Shaping a nanobody to a bacterial sigma factor

The site on this target, a bacterial RNA polymerase sigma factor, posed a problem of mixed chemistry. Acidic and basic side chains lay among exposed leucines and aromatic rings, so a binder had to cover greasy surface while accommodating charges of both signs. All structures and binding outcomes described here were computed rather than measured.

Target sequence: MSQINDIALVAQVVAFKNTRAFDTLVKKYQSPIRRFFLHQTLGDTELSDDLAQETFIKAYTNLASFKNLSSFSTWLYRIAYNIFYDYIRSKKETSGLETWEIDAVYQTEQRQVGEHMDIYRGLSQLKEVERTCITLFFMEDLPIEKIAVITGMPAGTIKSHLSRGKTKLTTFLKQNGYDGKR

Starting nanobody: QVQLQESGGGLVQAGGSLKLSCTASGLNVFRSDLGWFRQIARKKREFVASISWDGGIINYLDSVKGRFIISRDDAKNTLYLQMNSLKPEDTAVYYCAAQNDRYRYGTTRPRHYWGQGTQVTVSS

The two are predicted to dock like this:
Amino acid sequence: MSQINDIALVAQVVAFKNTRAFDTLVKKYQSPIRRFFLHQTLGDTELSDDLAQETFIKAYTNLASFKNLSSFSTWLYRIAYNIFYDYIRSKKETSGLETWEIDAVYQTEQRQVGEHMDIYRGLSQLKEVERTCITLFFMEDLPIEKIAVITGMPAGTIKSHLSRGKTKLTTFLKQNGYDGKR
Amino acid sequence: QVQLQESGGGLVQAGGSLKLSCTASGLNVFRSDLGWFRQIARKKREFVASISWDGGIINYLDSVKGRFIISRDDAKNTLYLQMNSLKPEDTAVYYCAAQNDRYRYGTTRPRHYWGQGTQVTVSS
């Protein structure tokens, strides 16, 4: 069979504790969820992997709460969206550089350079909410009504963010020689 | 590997200006909070200035406010400190610093990176 029904897999996990069925859901969605975070974090691979891991942990622990009021993918993106904005709030509450303890033990990890693609330069021109809407609509190909469920934003607000984000991104791409050959 | 490299230090007369640069390699600065610290001999490093990853929050040590201007150029992975109206008490080794994040269990865990330092000497 070339297609797997997400609802059937969820039922296998919830009713029968079939962890292989959940692993199948992870394999199906790990790439799009990681890609969502890469766009939000502007290519920070380690942070994106952390956020993706938290997303699937939360999806697993709350899987029995999935009410099938939306597709599983929409429900999963809502968890990812909420985790990203939980991170944003947590970061705002974290002490900045001005409060560092100089003699504290610091760990400097060797880190691969994140994906330094021109798309991340374009996305950096956007406000975070514009970037979220652009990612979900143009890159993940989700309709506005699903984006409203994922983000909790009214459709008019989403359209406004898309309009402003599209203009900024299009201007950036043309100014840097990346005109619309797709 | 992550490296932060400072440049632009040197000797300058009181009232003069210097511009420090810090170039990052191996680090994605788009999501990094960046800053400058300084260390006077035999003292703890002290905070000088910071700029948040989105550029929306800038902080200064009170004694440099109005004289120093922090800025960032993410396309070049570079942080700047424009130091004007320099005073002898600004003499120190200046360090570039960066903070980015890990995230686990609903908690942001910062990671800290340091440059090697550049000497600034302000003569009377």
């Amino acid at each position: 069979m070339s297609q797997i029904n997400d609802i059937a897999l969820v039922a296998q996990v919830v009713a029968f504790k079939n962890t292989r069925a959940f692993d199948t859901l992870v394999k199906k969605y790990q790439s799009p969820i990681r890609r969502f975070f890469l766009h939000q974090t502007l290519g920070d691979t380690e942070l994106s992997d952390d956020l993706a891991q938290e997303t699937f942990i939360k999806a697993y622990t709350n899987l029995a709460s999935f009410k099938n009021l939306s597709s599983f993918s929409t429900w999963l993106y809502r968890i990812a969206y909420n985790i990203f904005y939980d991170y944003i709030r947590s970061k705002k509450e974290t002490s900045g550089l001005e409060t560092w303890e100089i003699d504290a033990v610091y760990q400097t990890e060797q880190r691969q350079v994140g994906e330094h693609m021109d798309i991340y330069r374009g996305l950096s021109q956007l406000k975070e909410v514009e970037r979220t809407c652009i990612t979900l609509f143009f890159m993940e190909d989700l309709p506005i009504e699903k984006i409203a469920v994922i983000t909790g934003m009214p459709a008019g607000t989403i359209k406004s963010h898309l309009s402003r984000g599209k203009t900024k991104l299009t201007t950036f791409l043309k100014q840097n020689g990346y005109d619309g050959k797709r | 590997q992550v490296q932060l490299q400072e440049s632009g230090g040197g000797l300058v007369q009181a009232g003069g200006s210097l511009k420090l640069s810090c170039t990052a390699s191996g680090l994605n600065v788009f999501r990094s909070d960046l800053g400058w610290f300084r260390q006077i001999a035999r003292k703890k490093r002290e905070f000088v200035a910071s700029i948040s990853w989105d550029g929306g929050i800038i902080n200064y040590l009170d004694s440099v406010k109005g004289r120093f201007i922090i800025s960032r150029d993410d396309a070049k992975n570079t942080l700047y400190l424009q130091m004007n109206s320099l005073k002898p008490e600004d003499t120190a080794v200046y360090y570039c610093a960066a903070q980015n994040d890990r995230y686990r269990y609903g908690t942001t865990r910062p990671r800290h990176y340091w440059g090697q330092g550049t000497q600034v000497t302000v003569s009377s």

Numbering is sequential along each chain, with no antibody scheme applied. The starting design was the first baseline, and each variant was compared with the baseline from which it was made.

Phe30Tyr + Arg31Thr + Asp54Arg was predicted to bind more weakly. In CDR1, Tyr30 hydrogen-bonded to the target's Glu128 and Arg131, while Thr31 traded arginine's salt bridge with Glu128 for a hydrogen bond to target Asp44. Arg54 in CDR2 took over that bridge, and the binder's Thr108 lost a hydrogen bond to target Ser90. The contacts did not single out a cause, and the baseline stayed.

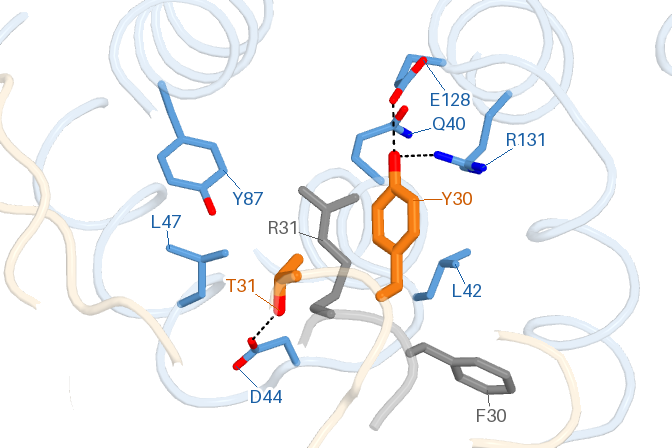
Arg31Thr and Phe30Tyr near target Leu42, Asp44, Glu128 and Arg131, with old side chains gray, new ones orange and target residues blue. Here and below, any dashes link polar atoms that lie close in one sampled model; the text counts only contacts that most of the models share.

Phe30Tyr + Arg31Thr + Thr108Val came out ahead in the prediction and became the baseline. Tyr30 lay against the target's Leu42, His116 and Ser124. Thr31 again bonded to Asp44, and arginine's possible repulsion from target Arg131 was gone. In CDR3, Val108 gave up threonine's hydrogen bonds but packed against the target's Tyr87, Ser90 and now Lys91. Since the previous variant shared both CDR1 replacements, the difference lay in gaining Val108, keeping Asp54, or both.

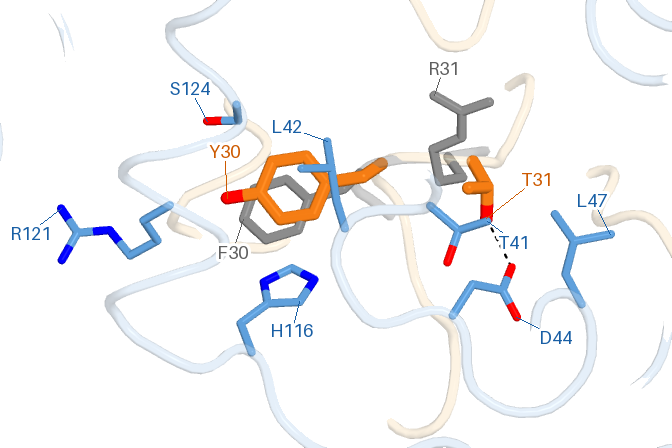
Arg31Thr and Phe30Tyr beside target Thr41, Leu42, Asp44 and His116.

Gly26Tyr + Tyr30Phe + Ala98Val left predicted binding about the same, so the baseline was kept. Positions 26 and 98 only grazed the target before and after. Phe30 still covered the target's Leu42 and Ser124, suggesting that the ring mattered more there than the hydroxyl.

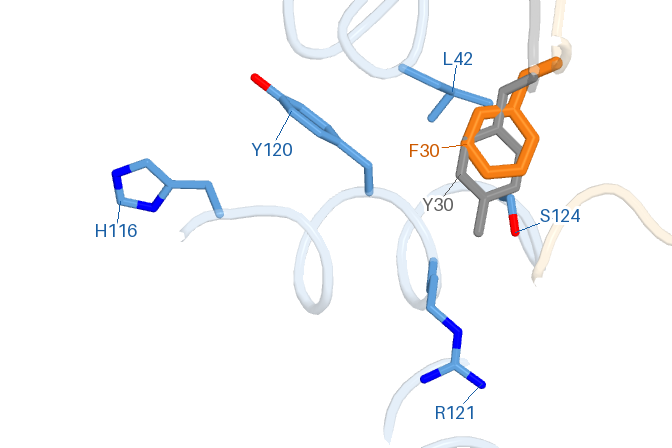
Tyr30Phe among target Leu42, His116, Tyr120 and Ser124.

Leu27Gln + Arg102Ile + Tyr103Asp was predicted to destabilize the complex severely and was dropped. No reliable binding arrangement emerged. In the baseline, Leu27 had been marginal, but Arg102 had paired with target Asp50, and Tyr103 had rested on the target's Leu51, Glu54 and Tyr87. Removing a positive charge and a ring while bringing a carboxylate toward this acidic helix plausibly explained the loss.

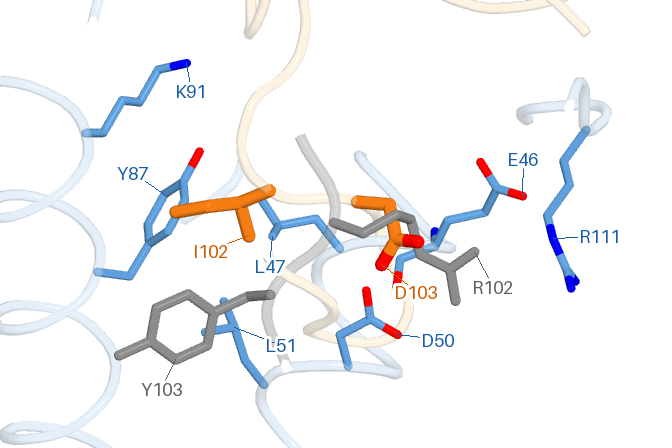
Arg102Ile and Tyr103Asp, overlaid on the baseline pose, near target Glu46, Asp50, Leu51 and Tyr87.

Tyr30Phe + Gln99Leu + Arg102Tyr was expected to reduce affinity sharply and was also set aside. Leu99 still touched target Trp100 but could not make glutamine's hydrogen bond to it. Tyr102 scarcely reached Asp50, and although the binder's Arg104 picked up that salt bridge, this apparently did not compensate. Phe30 had been tolerated earlier, which cast suspicion on the two CDR3 replacements.

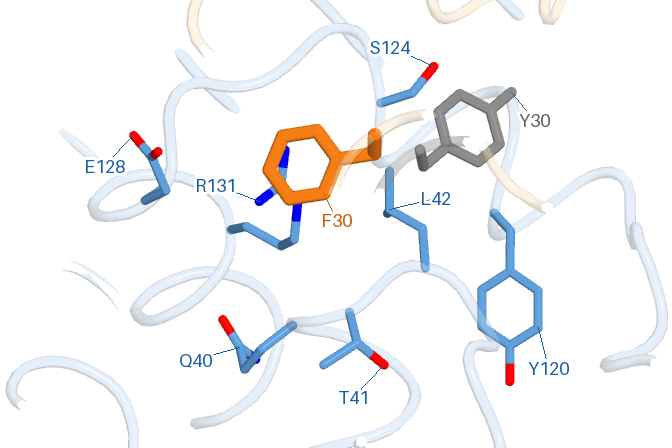
Tyr30Phe near target Leu42, Ser124 and Arg131.

Gln99Lys was predicted to bind more tightly and was carried forward. Glutamine had hydrogen-bonded to target Trp100. Lysine kept the packing against that ring and instead bonded to the target's Thr99 and the backbone of Thr94. The binder's His112 also gained contact with target Glu101. This lone replacement probably worked because lysine offers a greasy stem for the ring and a far-reaching hydrogen-bond donor at its tip.

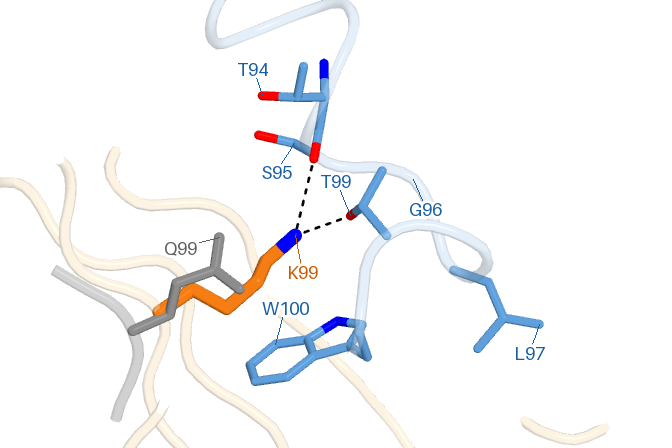
Gln99Lys with target Thr94, Thr99 and Trp100.

Leu34Met made no appreciable difference to the prediction and was not adopted. Both hydrophobic side chains, at the end of CDR1, merely brushed target Trp100.

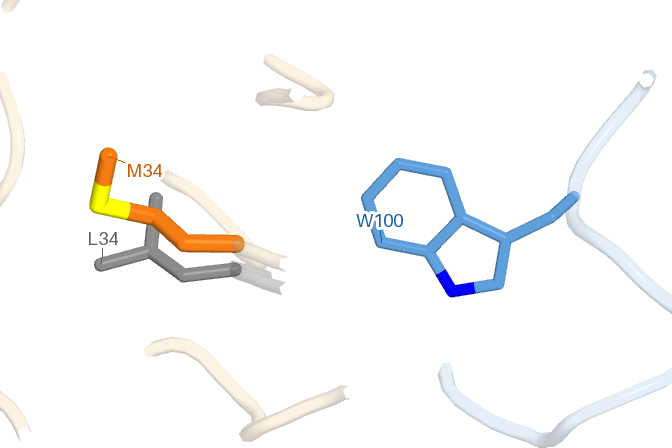
Leu34Met beside target Trp100.

Val108Glu was predicted to diminish binding greatly, so valine stayed. Glutamate made no lasting contact where valine had fitted against the target's Tyr87, Ser90 and Lys91. The binder's Asn100, Asp101 and Tyr105 lost hydrogen bonds too, suggesting a wider disturbance of CDR3. A carboxylate is costly to strip of water, and it seemed ill suited to a spot that had accepted compact, uncharged threonine and valine, even with a lysine nearby.

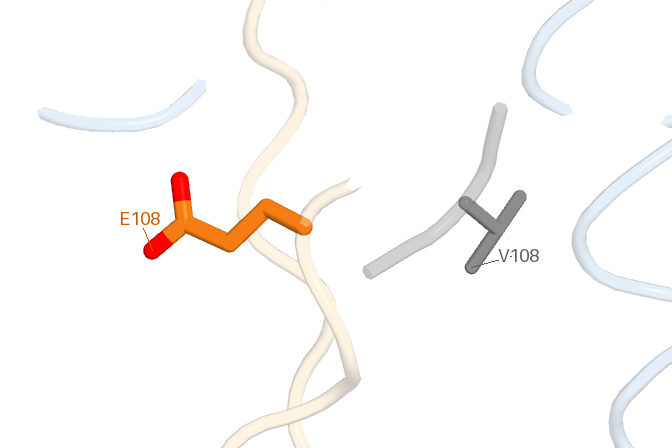
Val108Glu, with the earlier binder overlaid on the new pose and no target residue near enough to draw.

With Asn100His, expected affinity was essentially unchanged, and the baseline stood. Histidine preserved asparagine's hydrogen bond to target Asp44 and added some packing against it. Either polar side chain appeared adequate.

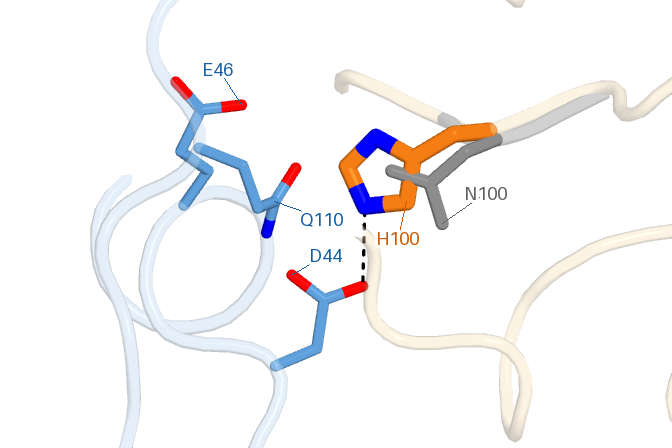
Asn100His near target Asp44 and Glu46.

Arg111Gln came out level in the prediction and was not kept. This CDR3 position exchanged a salt bridge with target Glu46 for a hydrogen bond to target Thr108. The binder's Arg102 then paired with Glu46, which may have covered the loss.

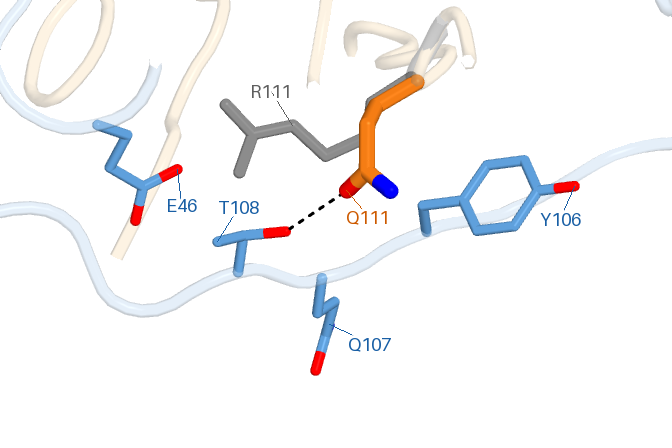
Arg111Gln near target Glu46 and Thr108.

Gly26Pro + Trp53Phe + Arg102Glu was predicted to bind far more weakly and was discarded. Pro26 gained contact with target Val113. In CDR2, Phe53 still lay against the target's Lys91 and Lys92 but lacked tryptophan's hydrogen bond to Glu128. Glu102 lost the bridge to Asp50 and hardly touched it. Reversing a charge beside two target carboxylates was the likeliest cause, though it was not tested alone.

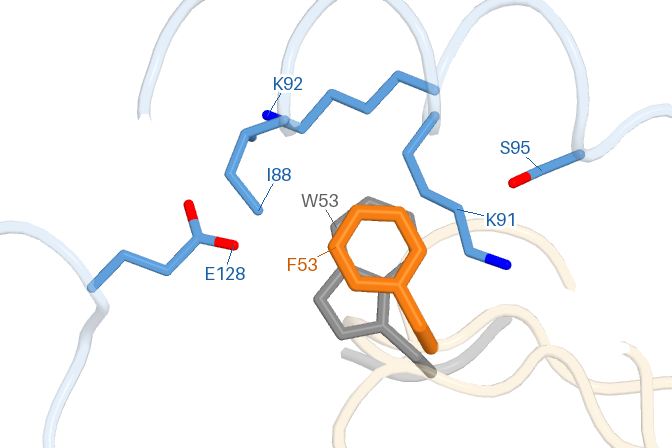
Trp53Phe among target Ile88, Lys91, Lys92 and Glu128.

Asp101Gly had little effect on predicted binding, leaving the baseline in place. Glycine surrendered a hydrogen bond to target Tyr87 and a salt bridge with Lys91. Meanwhile the binder's Arg102 and Arg104 gained bridges to target Glu46 and Asp50, respectively. Aspartate's convincing-looking contacts thus seemed dispensable, perhaps because the loop could adjust.

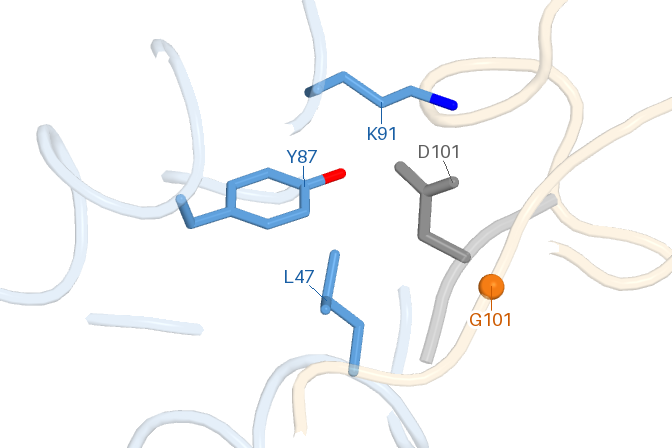
Asp101Gly near target Leu47, Tyr87 and Lys91.

Gly26Asn + Arg102Leu + Tyr103Pro fell far behind in the prediction and was rejected. The complex could not be modelled with confidence. Leucine could not reproduce the bridge to target Asp50, and proline lacked both tyrosine's ring and the backbone NH that probably bonded to that same aspartate. Gly26 had been peripheral, so the CDR3 pair was the more plausible cause.

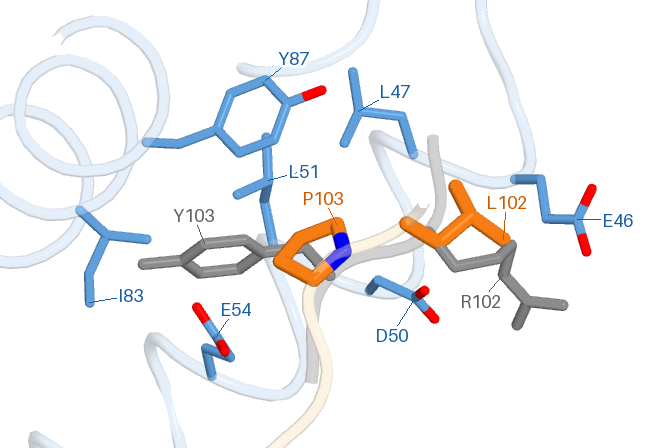
Tyr103Pro and Arg102Leu with target Glu46, Asp50, Leu51, Glu54 and Tyr87.

Thr31Asn + Asp101Ile + Arg111Gln was predicted to destabilize the complex, and the baseline remained. Asn31 bonded to the backbone of target Thr41 but lost threonine's packing and its hydrogen bond to Asp44. Ile101 rested on the target's Tyr87 and Lys91 without polar bonds, while the binder's Val108 lost touch with Tyr87. Gln111 had been neutral alone, pointing toward Asn31, the bulky Ile101 or the combination.

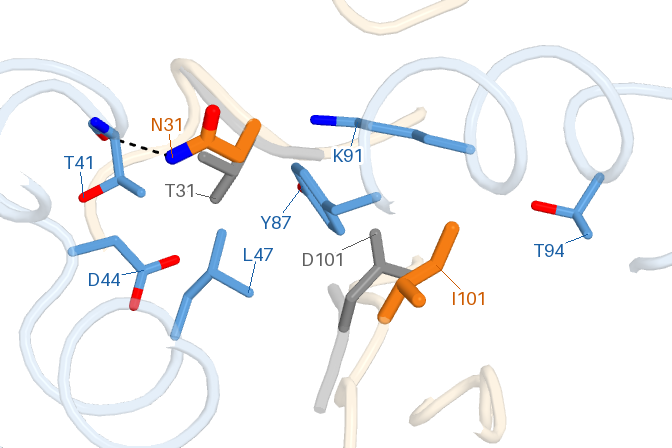
Thr31Asn and Asp101Ile near target Thr41, Asp44, Tyr87 and Lys91.

Gly56Glu + Asp101Pro + Tyr105Lys was expected to enhance affinity and became the baseline. Position 56 in CDR2 had no stable contact either way, and Lys105 retained tyrosine's backbone bond to target Glu54. Pro101 packed against the target's Tyr87 and Lys91, and the binder's Asp33 took over the salt bridge with Lys91. Proline may have stiffened the loop, and lysine may have suited the acidic helix, but neither was tested separately.

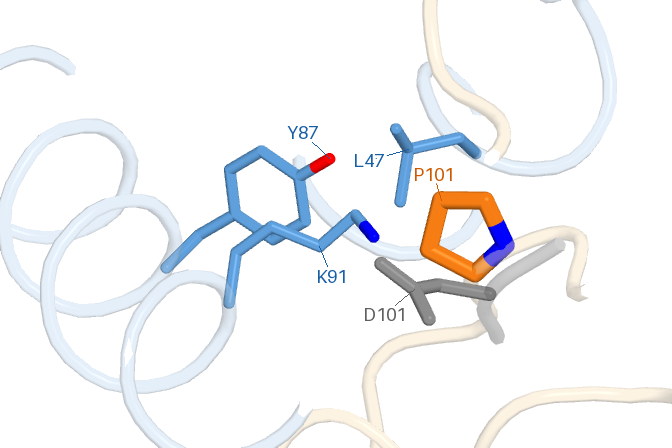
Asp101Pro against target Leu47, Tyr87 and Lys91.

That variant was the best overall, carrying Phe30Tyr + Arg31Thr + Gly56Glu + Gln99Lys + Asp101Pro + Tyr105Lys + Thr108Val. It was predicted to bind far more tightly than the starting design, with a confidently modelled interface.

Final nanobody: QVQLQESGGGLVQAGGSLKLSCTASGLNVYTSDLGWFRQIARKKREFVASISWDGEIINYLDSVKGRFIISRDDAKNTLYLQMNSLKPEDTAVYYCAAKNPRYRKGTVRPRHYWGQGTQVTVSS

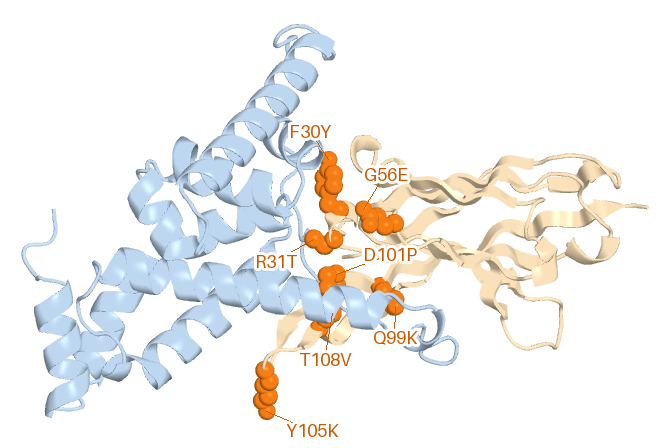
The final complex, with the target pale blue, the binder pale orange and side chains that differ from the start as orange spheres.

The predictions favored a binder whose CDR3 presented Arg102 to the target's Glu46 and Asp50, with Tyr103 covering Leu51 and Tyr87. Every variant lacking Arg102 fared far worse, although each carried other replacements. The clearest single-position evidence supported lysine at 99, reaching past target Trp100 to polar partners, and a compact, uncharged residue such as valine at 108. The favored design also had an aromatic ring at 30 over target Leu42, threonine at 31 bonded to Asp44, and framework Phe37, Phe47 and Trp114 against the target's Leu97, Trp100 and Ile102 patch. Position 101 did not need a charge and accepted glycine or proline, while 34, 100 and 111 tolerated the replacements tried singly. The predictions argued against glutamate at 108 and, less directly, against acidic or aliphatic replacements at 102 and 103.